# Side-chain swaps in a minibinder against a Maf-like protein

Target, a Maf-like protein: MLGCDSVLAFDGQILGKPHSPAEAVRRWQAMRGRSGVLHTGHHLTDLVSGKQAEDVGATVVHFADLTDDEILAYVASGEPLHVAGAFTIDGKGGAFVERIEGDAGNVIGLSLPLLRRLLMTFGLTVPQLWRAQA

Starting minibinder, 93 residues: MKKKKFSEEEIIEEALKRTRKVAEKGKKVVKELKKNDPLVKNARLVIFSERDDLEGNLAAFAKLIKEFNVVPFSPGGGSPEEQIRLIERYLAQ

Computed backbone of the complex, before any changes:
Amino acid sequence: MLGCDSVLAFDGQILGKPHSPAEAVRRWQAMRGRSGVLHTGHHLTDLVSGKQAEDVGATVVHFADLTDDEILAYVASGEPLHVAGAFTIDGKGGAFVERIEGDAGNVIGLSLPLLRRLLMTFGLTVPQLWRAQA
Amino acid sequence: MKKKKFSEEEIIEEALKRTRKVAEKGKKVVKELKKNDPLVKNARLVIFSERDDLEGNLAAFAKLIKEFNVVPFSPGGGSPEEQIRLIERYLAQ
């Protein structure tokens, strides 16, 4: 069993989900043309053995320099209200991220390379979790 | 107006604290569902994500659901039983 939760580190602050559309607009006005670091916590429990391992992935995110109209349209879509840092790369927000430094899965909400490392501490490998071919 | 700035260590600890709460909730849900639910009982990996929309959660983890026999849950996605029905419909496509 894996638990995941993300926070955005921006300008020395810890940002979760925005509490309102107005907050999301203000965040984007501050973030546009700048960068932040998305931190995603991973906590893995083997329910058979009771073994536990945890770690935090960090990915640098470089935001595009959105116009005010782009910010208003993105926030109006509702997508930013459901995710930490008020953006995603797997949806509409992907157009507004110029590049990342690190693992893209960490931004989406689960880092597969980090999961691999946690599984190894249990003596497990990623291929052992693959669905069997018919 | 100046705000308190957090160190890297403080940011990492906050991420872990939040993640441990998600994991505690997830363990309770999995223990209850494993009694009777074939999808959860047969899963190699159950994921509890901070995303509070089930449709977005399924889209984000679509390949994992099919490749790894993964069952994703969202705290905001309705009851675990409702989420299982949506996951099963998705897998049947």
């Amino acid at each position: 069993m894996l638990g995941c939760d993300s926070v955005l580190a921006f300008d020395g602050q810890i940002l979760g989900k925005p509490h309102s559309p107005a907050e999301a607009v203000r965040r984007w006005q501050a973030m546009r043309g700048r960068s932040g670091v998305l931190h995603t916590g991973h906590h893995l429990t083997d329910l058979v053995s009771g073994k536990q391992a945890e770690d935090v992935g960090a990915t640098v995110v470089h935001f595009a320099d959105l116009t005010d109209d782009e910010i208003l349209a993105y926030v109006a879509s509702g997508e930013p209200l459901h995710v930490a840092g008020a953006f995603t790369i797997d949806g509409k927000g992907g157009a507004f991220v110029e590049r990342i430094e690190g693992d893209a899965g960490n931004v989406i909400g689960l880092s597969l390379p980090l999961l691999r490392r946690l599984l190894m501490t249990f003596g497990l490998t990623v291929p052992q979790l693959w669905r069997a071919q018919a | 107006m100046k705000k308190k700035k957090f160190s890297e260590e403080e940011i990492i600890e906050e991420a872990l604290k939040r993640t441990r709460k998600v994991a505690e909730k997830g363990k309770k849900v999995v223990k209850e569902l494993k009694k009777n639910d074939p999808l959860v009982k047969n899963a190699r990996l159950v994921i509890f994500s901070e995303r509070d929309d089930l449709e977005g959660n399924l889209a984000a983890f679509a390949k994992l659901i099919k490749e790894f026999n993964v069952v994703p849950f969202s705290p905001g996605g309705g009851s675990p039983e409702e989420q299982i029905r949506l996951i099963e419909r998705y897998l049947a496509q």

The site has several parts. The binder's first helix lies across target strands bearing Asp5, His39, His43 and Val56, while a binder strand pairs with the backbone of target Leu2 and Cys4. The following loop meets a polar patch formed by target Lys17, His82 and Asp90. The third helix and the loop after it cover target Leu110, Leu112 and the stretch from Val126 to Arg131.

All structures and binding effects here, however plausible, are computed rather than measured. Each round applies swaps to the incumbent, the best binder so far.

## Round 1: E8D + R18Q

In the first helix, Glu8 hydrogen-bonds to target His39, while Arg18 lies against target Val7 and forms a salt bridge with Asp5. The variant is predicted to bind about as tightly as the starting design, which remains the incumbent. Asp8 makes no lasting contact, and Gln18 touches target Asp5 without the charge pairing, suggesting that these polar links contribute little.

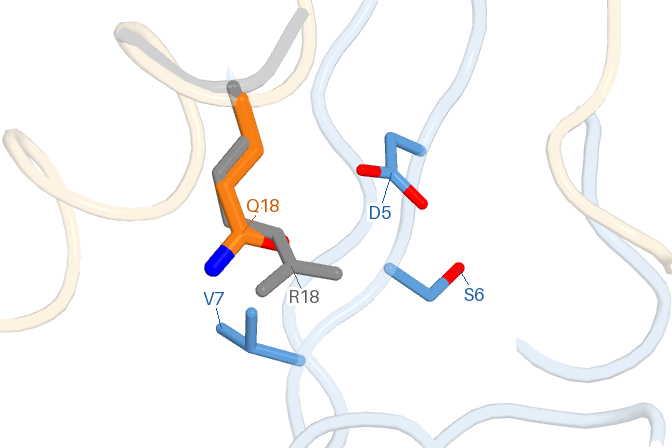
R18Q beside target Asp5 and Val7, with the old side chain gray, the new one orange and target residues blue. Here and below, any dashes link polar atoms that lie close in one sampled model; the text counts only contacts that most of the models share.

## Round 2: K3A + F48R + E50Q

Binder Lys3 grazes target Gln13. Phe48 rests on target Met1 and pairs with the Leu2 and Cys4 backbone, while Glu50 bonds to that same Cys4 near the like-charged Asp5. Predicted binding is essentially unchanged, and the incumbent stays.

Ala3 loses contact, and Gln50 sheds both the charge conflict and the Cys4 bond. Arg48 leaves Met1 but keeps the strand pairing, which uses backbone atoms and may therefore tolerate this swap.

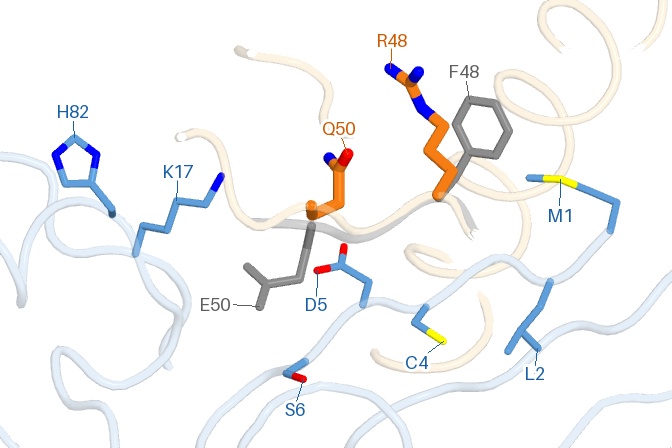
E50Q and F48R near target Met1, Leu2, Cys4, Asp5 and Lys17.

## Round 3: T19V + R44K

Thr19, in the first helix, sits against target Cys4 and Gly41 through His43. Loop residue Arg44 hydrogen-bonds to the backbone of target Gln128. This design is predicted to bind more tightly and becomes the incumbent.

Val19 additionally reaches target Gly3 and Asp5, Lys44 keeps the bond and leans on target Leu129, and binder Leu45 gains target Met1. Broader packing may explain the gain, though neither swap is tested alone.

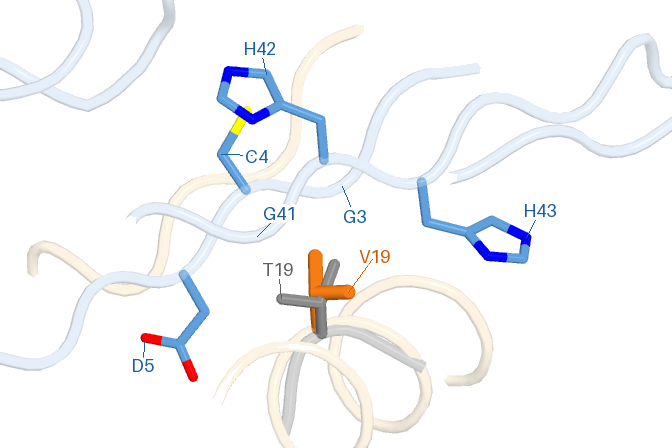
T19V among target Gly3 to Asp5 and Gly41 to His43.

## Round 4: L45N + F48Q

On the binder strand, Leu45 contacts target Met1 and Leu129, and Phe48 combines Met1 packing with backbone pairing. The pair of swaps yields a design predicted to bind more weakly, so it is dropped.

Asn45 has no stable partner, and Gln48 only brushes target Leu2 and Cys4. Since arginine was tolerated at 48, lost hydrophobic packing at 45 or loosened strand pairing seems a likelier cause than removal of the ring itself.

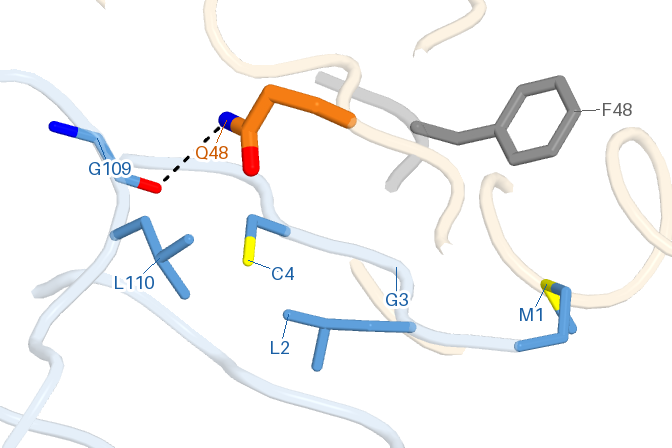
F48Q beside target Met1 to Cys4 and Leu110.

## Round 5: L16V + F48M

Leu16, in the first helix, lies on target Glu54 and Val56, and Phe48 covers target Met1. The prediction is for similar binding, leaving the incumbent in place. The shorter Val16 nearly loses its partners, whereas Met48 preserves both packing and pairing. Methionine appears to be an adequate nonpolar substitute here.

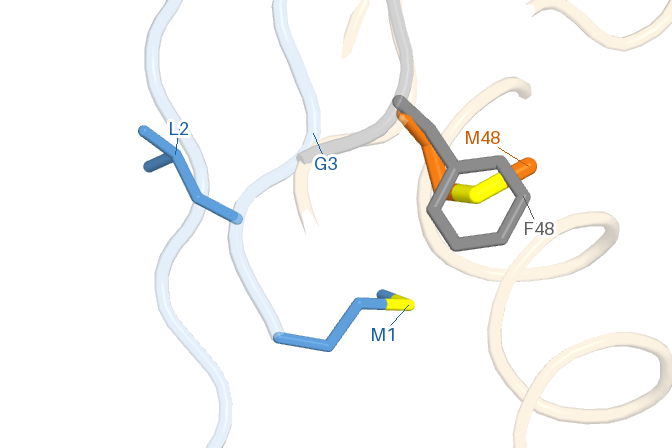
F48M beside target Met1, Leu2 and Gly3.

## Round 6: G56A + N57F

In the third helix, Gly56 skims target Asp90, and Asn57 has no persistent target contact. With both swaps the binder is predicted to bind more tightly, and both are carried forward.

Ala56 only grazes target His82 and Phe57 makes no lasting contact, although binder Arg51 gains a hydrogen bond to the backbone of target Ile108. Direct contacts explain little. Both new residues favor helix more than the old ones, so they may steady this segment.

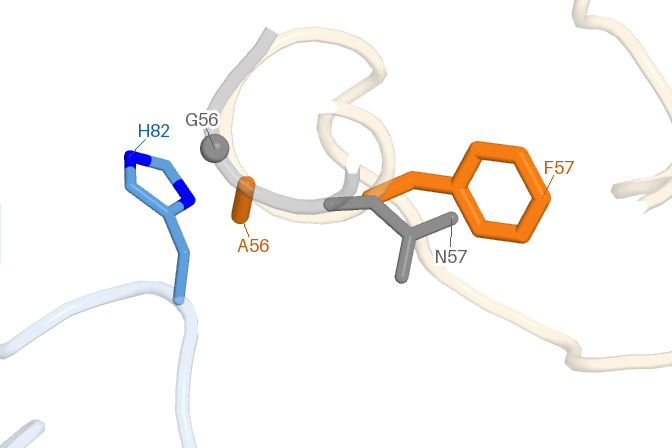
G56A and N57F with target His82.

## Round 7: E14Q + F48W + D53A

Glu14, in the first helix, touches target Ile14, Phe48 rests on target Met1, and loop residue Asp53 meets target His82. The result is predicted to bind more weakly and is set aside.

Gln14 keeps its contact, but Trp48 retains only the backbone pairing and Ala53 leaves His82. Binder Val30 and Ile47 also lose target Leu47 and Leu110, respectively. These scattered packing losses may together outweigh the hydrogen bonds gained at binder Lys44 and Glu50.

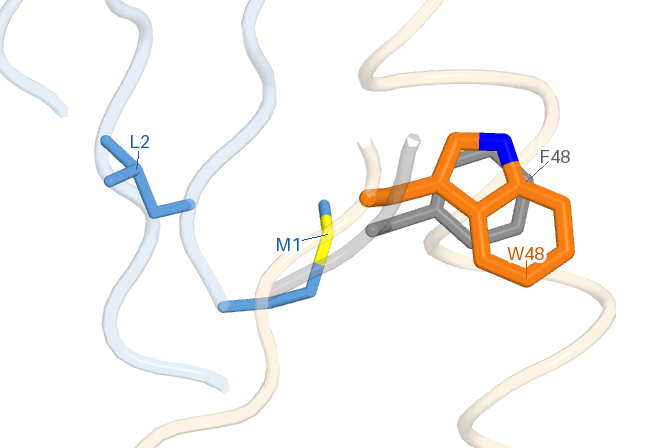
F48W beside target Met1 and Leu2.

## Round 8: F6L + A59G + F61L

Loop residue Phe6 bonds to the backbone of target Gly12 and lies against Ile14. In the third helix, Ala59 brushes target Asp90 and Phe61 covers target Leu110. The incumbent stays, as this variant is predicted to bind more weakly.

Leu6 preserves its contacts, while Gly59 and Leu61 hold none, and binder Ile47 also loses Leu110. Uncovering that hydrophobic residue is a plausible cost, and glycine may loosen the helix.

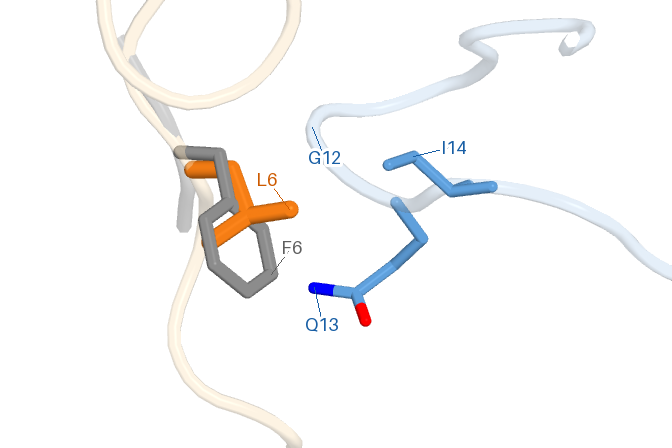
F6L beside target Gly12, Gln13 and Ile14.

## Round 9: E14I + R18P

Binder Glu14 contacts target Ile14, and Arg18, a helical turn later, engages target Asp5 and Val7. This design is predicted to bind far more weakly and is discarded.

The new isoleucine keeps the existing contact, while Pro18 touches only Asp5. Losing the salt bridge was tolerated in round 1, so the likelier problem is proline, which lacks a backbone amide hydrogen and distorts helices. Consistent with that, binder Val19 and Lys27 lose target His42 and Met1, respectively.

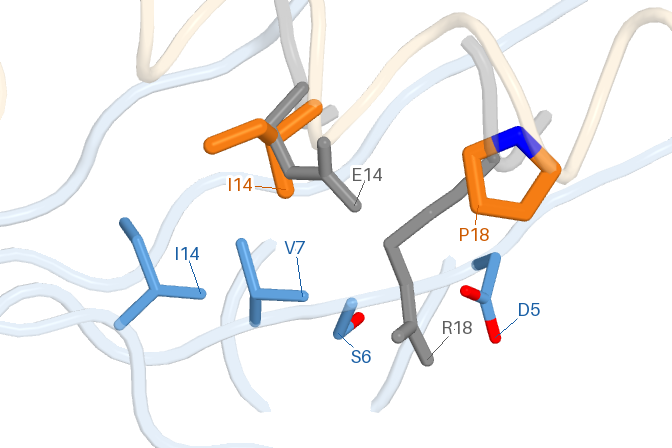
R18P and E14I near target Asp5, Val7 and Ile14.

## Round 10: A60E + I65F

In the third helix, Ala60 lightly touches target Ile108, and the Ile65 backbone bonds to target Arg131. The swapped binder is predicted to bind more weakly, and neither change is kept.

Phe65 maintains the backbone bond. Glu60 presses against Ile108 but brings its carboxylate close to target Asp90. Repulsion between the acids is a likely penalty, even though binder Arg51 gains a salt bridge to Asp90.

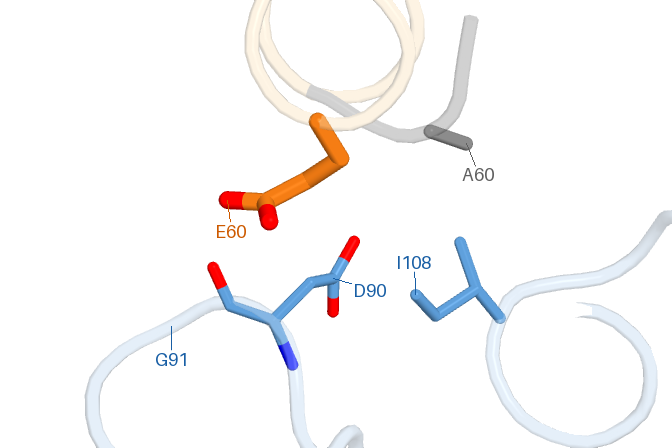
A60E near target Asp90 and Ile108, with the old binder laid onto the new pose.

## Round 11: L16K + F61W

Binder Leu16 lies over target Glu54 and Val56, and Phe61 over target Leu110. Relative to the incumbent, which is retained, the variant is predicted to bind more weakly.

Lys16 keeps the same partners, and Trp61 spreads across target Ile108 to Leu110. The contacts offer no clear cause. The larger ring may shift the binder, or lysine may suit the nonpolar Val56 less well.

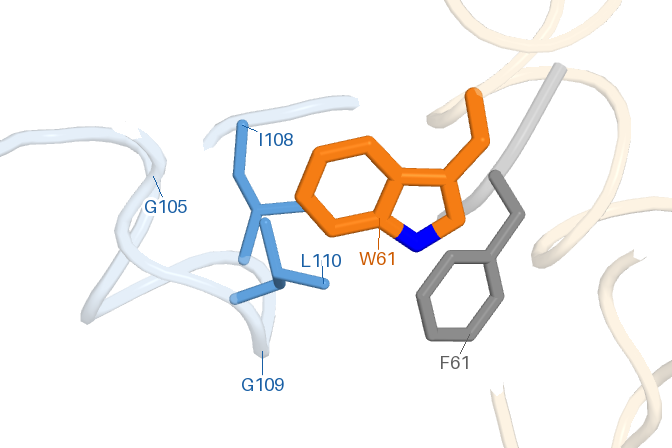
F61W against target Ile108, Gly109 and Leu110.

## Round 12: V19S + E67K + P75I

Binder Val19 contacts target Cys4, Asp5 and Gly41 through His43. Glu67, ending the third helix, pairs with the backbone of target Arg131, and loop residue Pro75 has no regular partner. The combination is predicted to bind more tightly and takes over as incumbent.

Ser19 touches only Gly41 and His42, Lys67 keeps the backbone bond, and Ile75 remains unengaged. Binder Arg20 and Val22 gain target His43 and Gly3, respectively, so a smaller residue at 19 may let the helix settle. The credit cannot be assigned to any one swap.

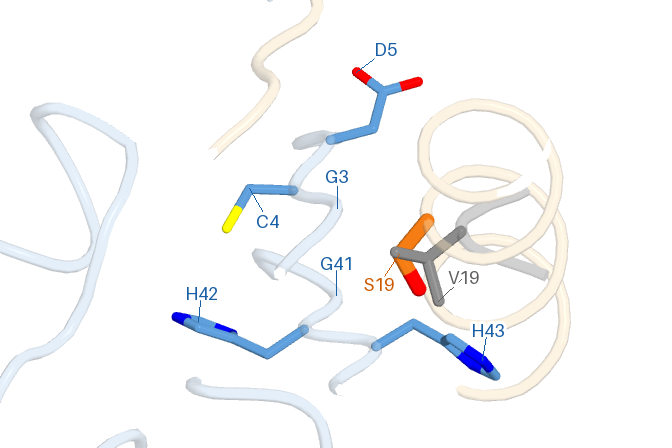
V19S among target Gly3 to Asp5 and Gly41 to His43.

## Round 13: V30I + N69Q

Val30, in the first helix, touches target Met1, and loop residue Asn69 pairs with the backbone of target Leu129. No real change in binding is predicted, so the incumbent stands. Ile30 adds target Leu47, and Gln69 adds packing against target Leu129 and Arg131. These peripheral contacts apparently offer little.

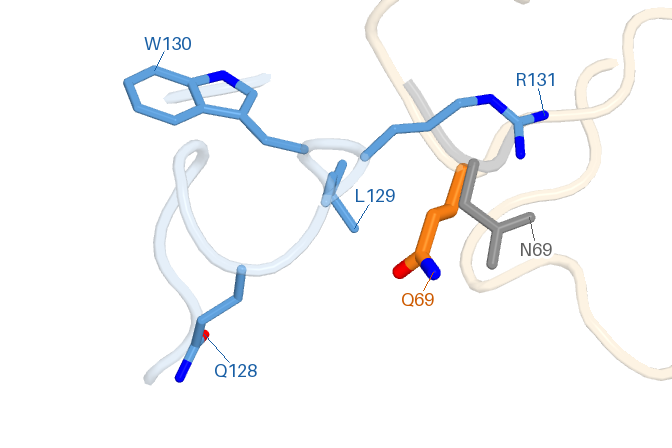
N69Q beside target Gln128 to Arg131.

## Round 14: G26K + L45T + R51K

Gly26, in the first helix, grazes target Met1, and Leu45 nestles among target Met1, Leu115 and Leu129. Loop residue Arg51 forms a salt bridge with target Asp90 and bonds to the Ile108 backbone. Predicted to bind far more weakly, this variant is rejected.

Lys26 still only grazes Met1, Thr45 withdraws from the hydrophobic cluster, and Lys51 keeps Ile108 but loses the salt bridge. The loss at 45 echoes round 4 and probably matters, though the missing charge pair may add to it.

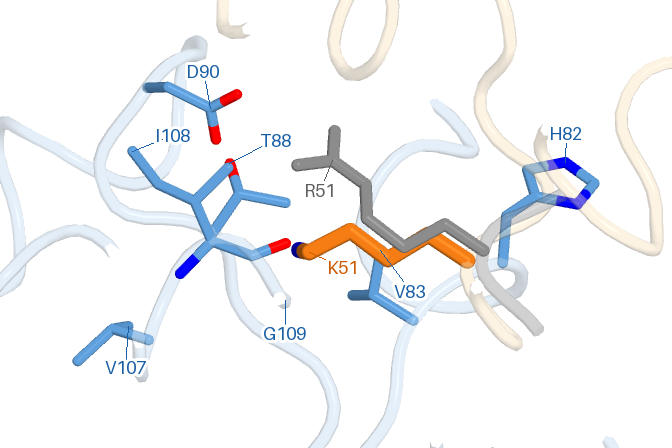
R51K near target His82, Asp90 and Ile108.

## Round 15: L64F + K66F

In the third helix, Leu64 sits on target Leu112, and Lys66 skims target Arg131. The binder with both phenylalanines is predicted to bind more weakly and is not kept.

Phe64 adds target Leu110, while Phe66 hardly engages Arg131. Crowding at 64 or an exposed nonpolar ring at 66 could be responsible, but the contacts do not settle it.

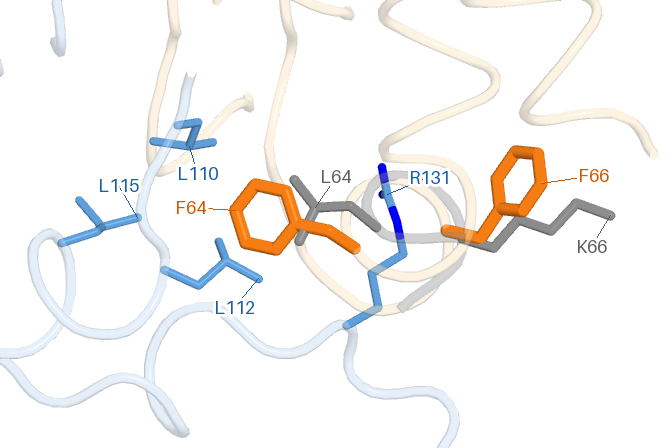
L64F and K66F near target Leu110, Leu112 and Arg131.

## Round 16: K67G + N69I

Binder Lys67 and Asn69 make backbone hydrogen bonds with target Arg131 and Leu129, respectively. The new design is predicted to bind more weakly, leaving the incumbent unchanged.

Those bonds survive, and Ile69 adds contact with target Trp130 and Arg131. Elsewhere, binder Glu50 loses its salt bridge to target Lys17 and sits near the acidic Asp5. That shift, or fraying of the helix end by glycine, may explain the result.

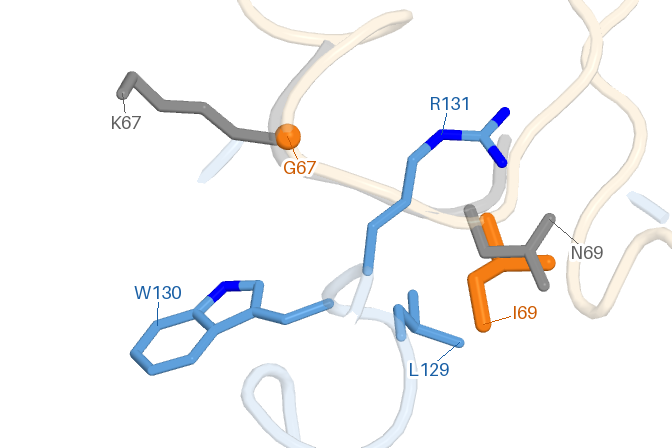
N69I and K67G beside target Leu129, Trp130 and Arg131.

## Round 17: R18G + E50D + F68Y

Binder Arg18 and Glu50 form salt bridges with target Asp5 and Lys17, respectively, and loop residue Phe68 lies among target Val126, Leu129 and Trp130. Binding is predicted to stay about level, and the swaps are not adopted.

Gly18 and Asp50 give up the salt bridges, though Asp50 keeps its backbone bonds. Tyr68 preserves the ring's packing and hydrogen-bonds to Trp130. Either the bridges matter little or the new bond offsets their loss.

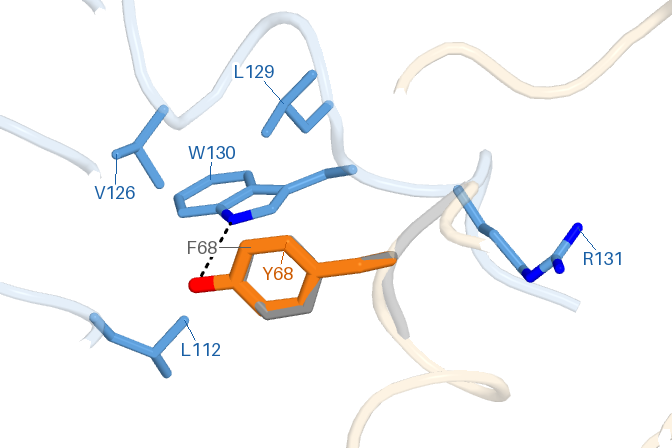
F68Y among target Val126, Leu129 and Trp130.

## Round 18: F6N + D52T

Binder Phe6 bonds to target Gly12 and rests on Gln13 and Ile14. Loop residue Asp52 forms a salt bridge with target Lys17 and a hydrogen bond with His82. The variant is predicted to bind about as tightly as the incumbent, which remains.

Asn6 keeps Ile14 and adds a bond to the Gly12 backbone, while Thr52 trades the salt bridge for backbone bonding with His82. The new hydrogen bonds may compensate for what is lost.

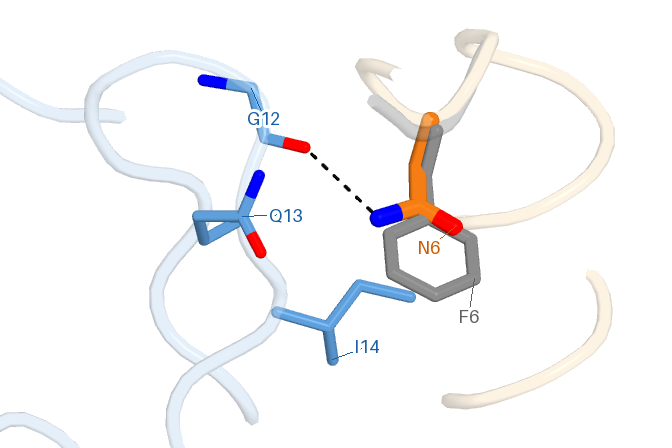
F6N beside target Gly12, Gln13 and Ile14.

## The final design and what the target wants

The best design emerges from round 12 and is predicted to bind far more tightly than the start. It carries T19S + R44K + G56A + N57F + E67K + P75I.

Final sequence: MKKKKFSEEEIIEEALKRSRKVAEKGKKVVKELKKNDPLVKNAKLVIFSERDDLEAFLAAFAKLIKKFNVVPFSIGGGSPEEQIRLIERYLAQ

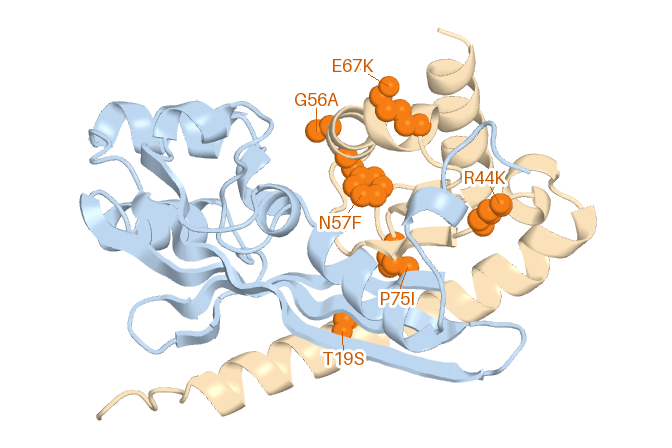
The final complex, with the target pale blue, the binder pale orange and side chains that differ from the start as orange spheres.

The predictions favor a binder strand paired with target Leu2 and Cys4, supported by well-fitted hydrophobic side chains. Binder Leu45 meets target Met1, Leu115 and Leu129, Phe61 and Leu64 cover target Leu110 and Leu112, and an aromatic ring at 68 lies against target Trp130. Position 48 accepts phenylalanine, methionine or arginine. Near target Asp90, the favored arrangement is arginine at binder position 51 and a small, uncharged residue at 60.

The favored designs also have a small residue at 19, facing target Gly41, and helix-compatible residues at 56 and 57. Salt bridges from binder positions 18, 50 and 52 appear replaceable. Because the swaps come in groups, each of these preferences is an inference.

The predictions disfavor proline within the first helix, a polar residue at 45, an acid at 60 and, less clearly, new glycines in the third helix. Extra bulk at 61 or 64 is also disfavored: such variants touch more of the target, yet are predicted to bind more weakly.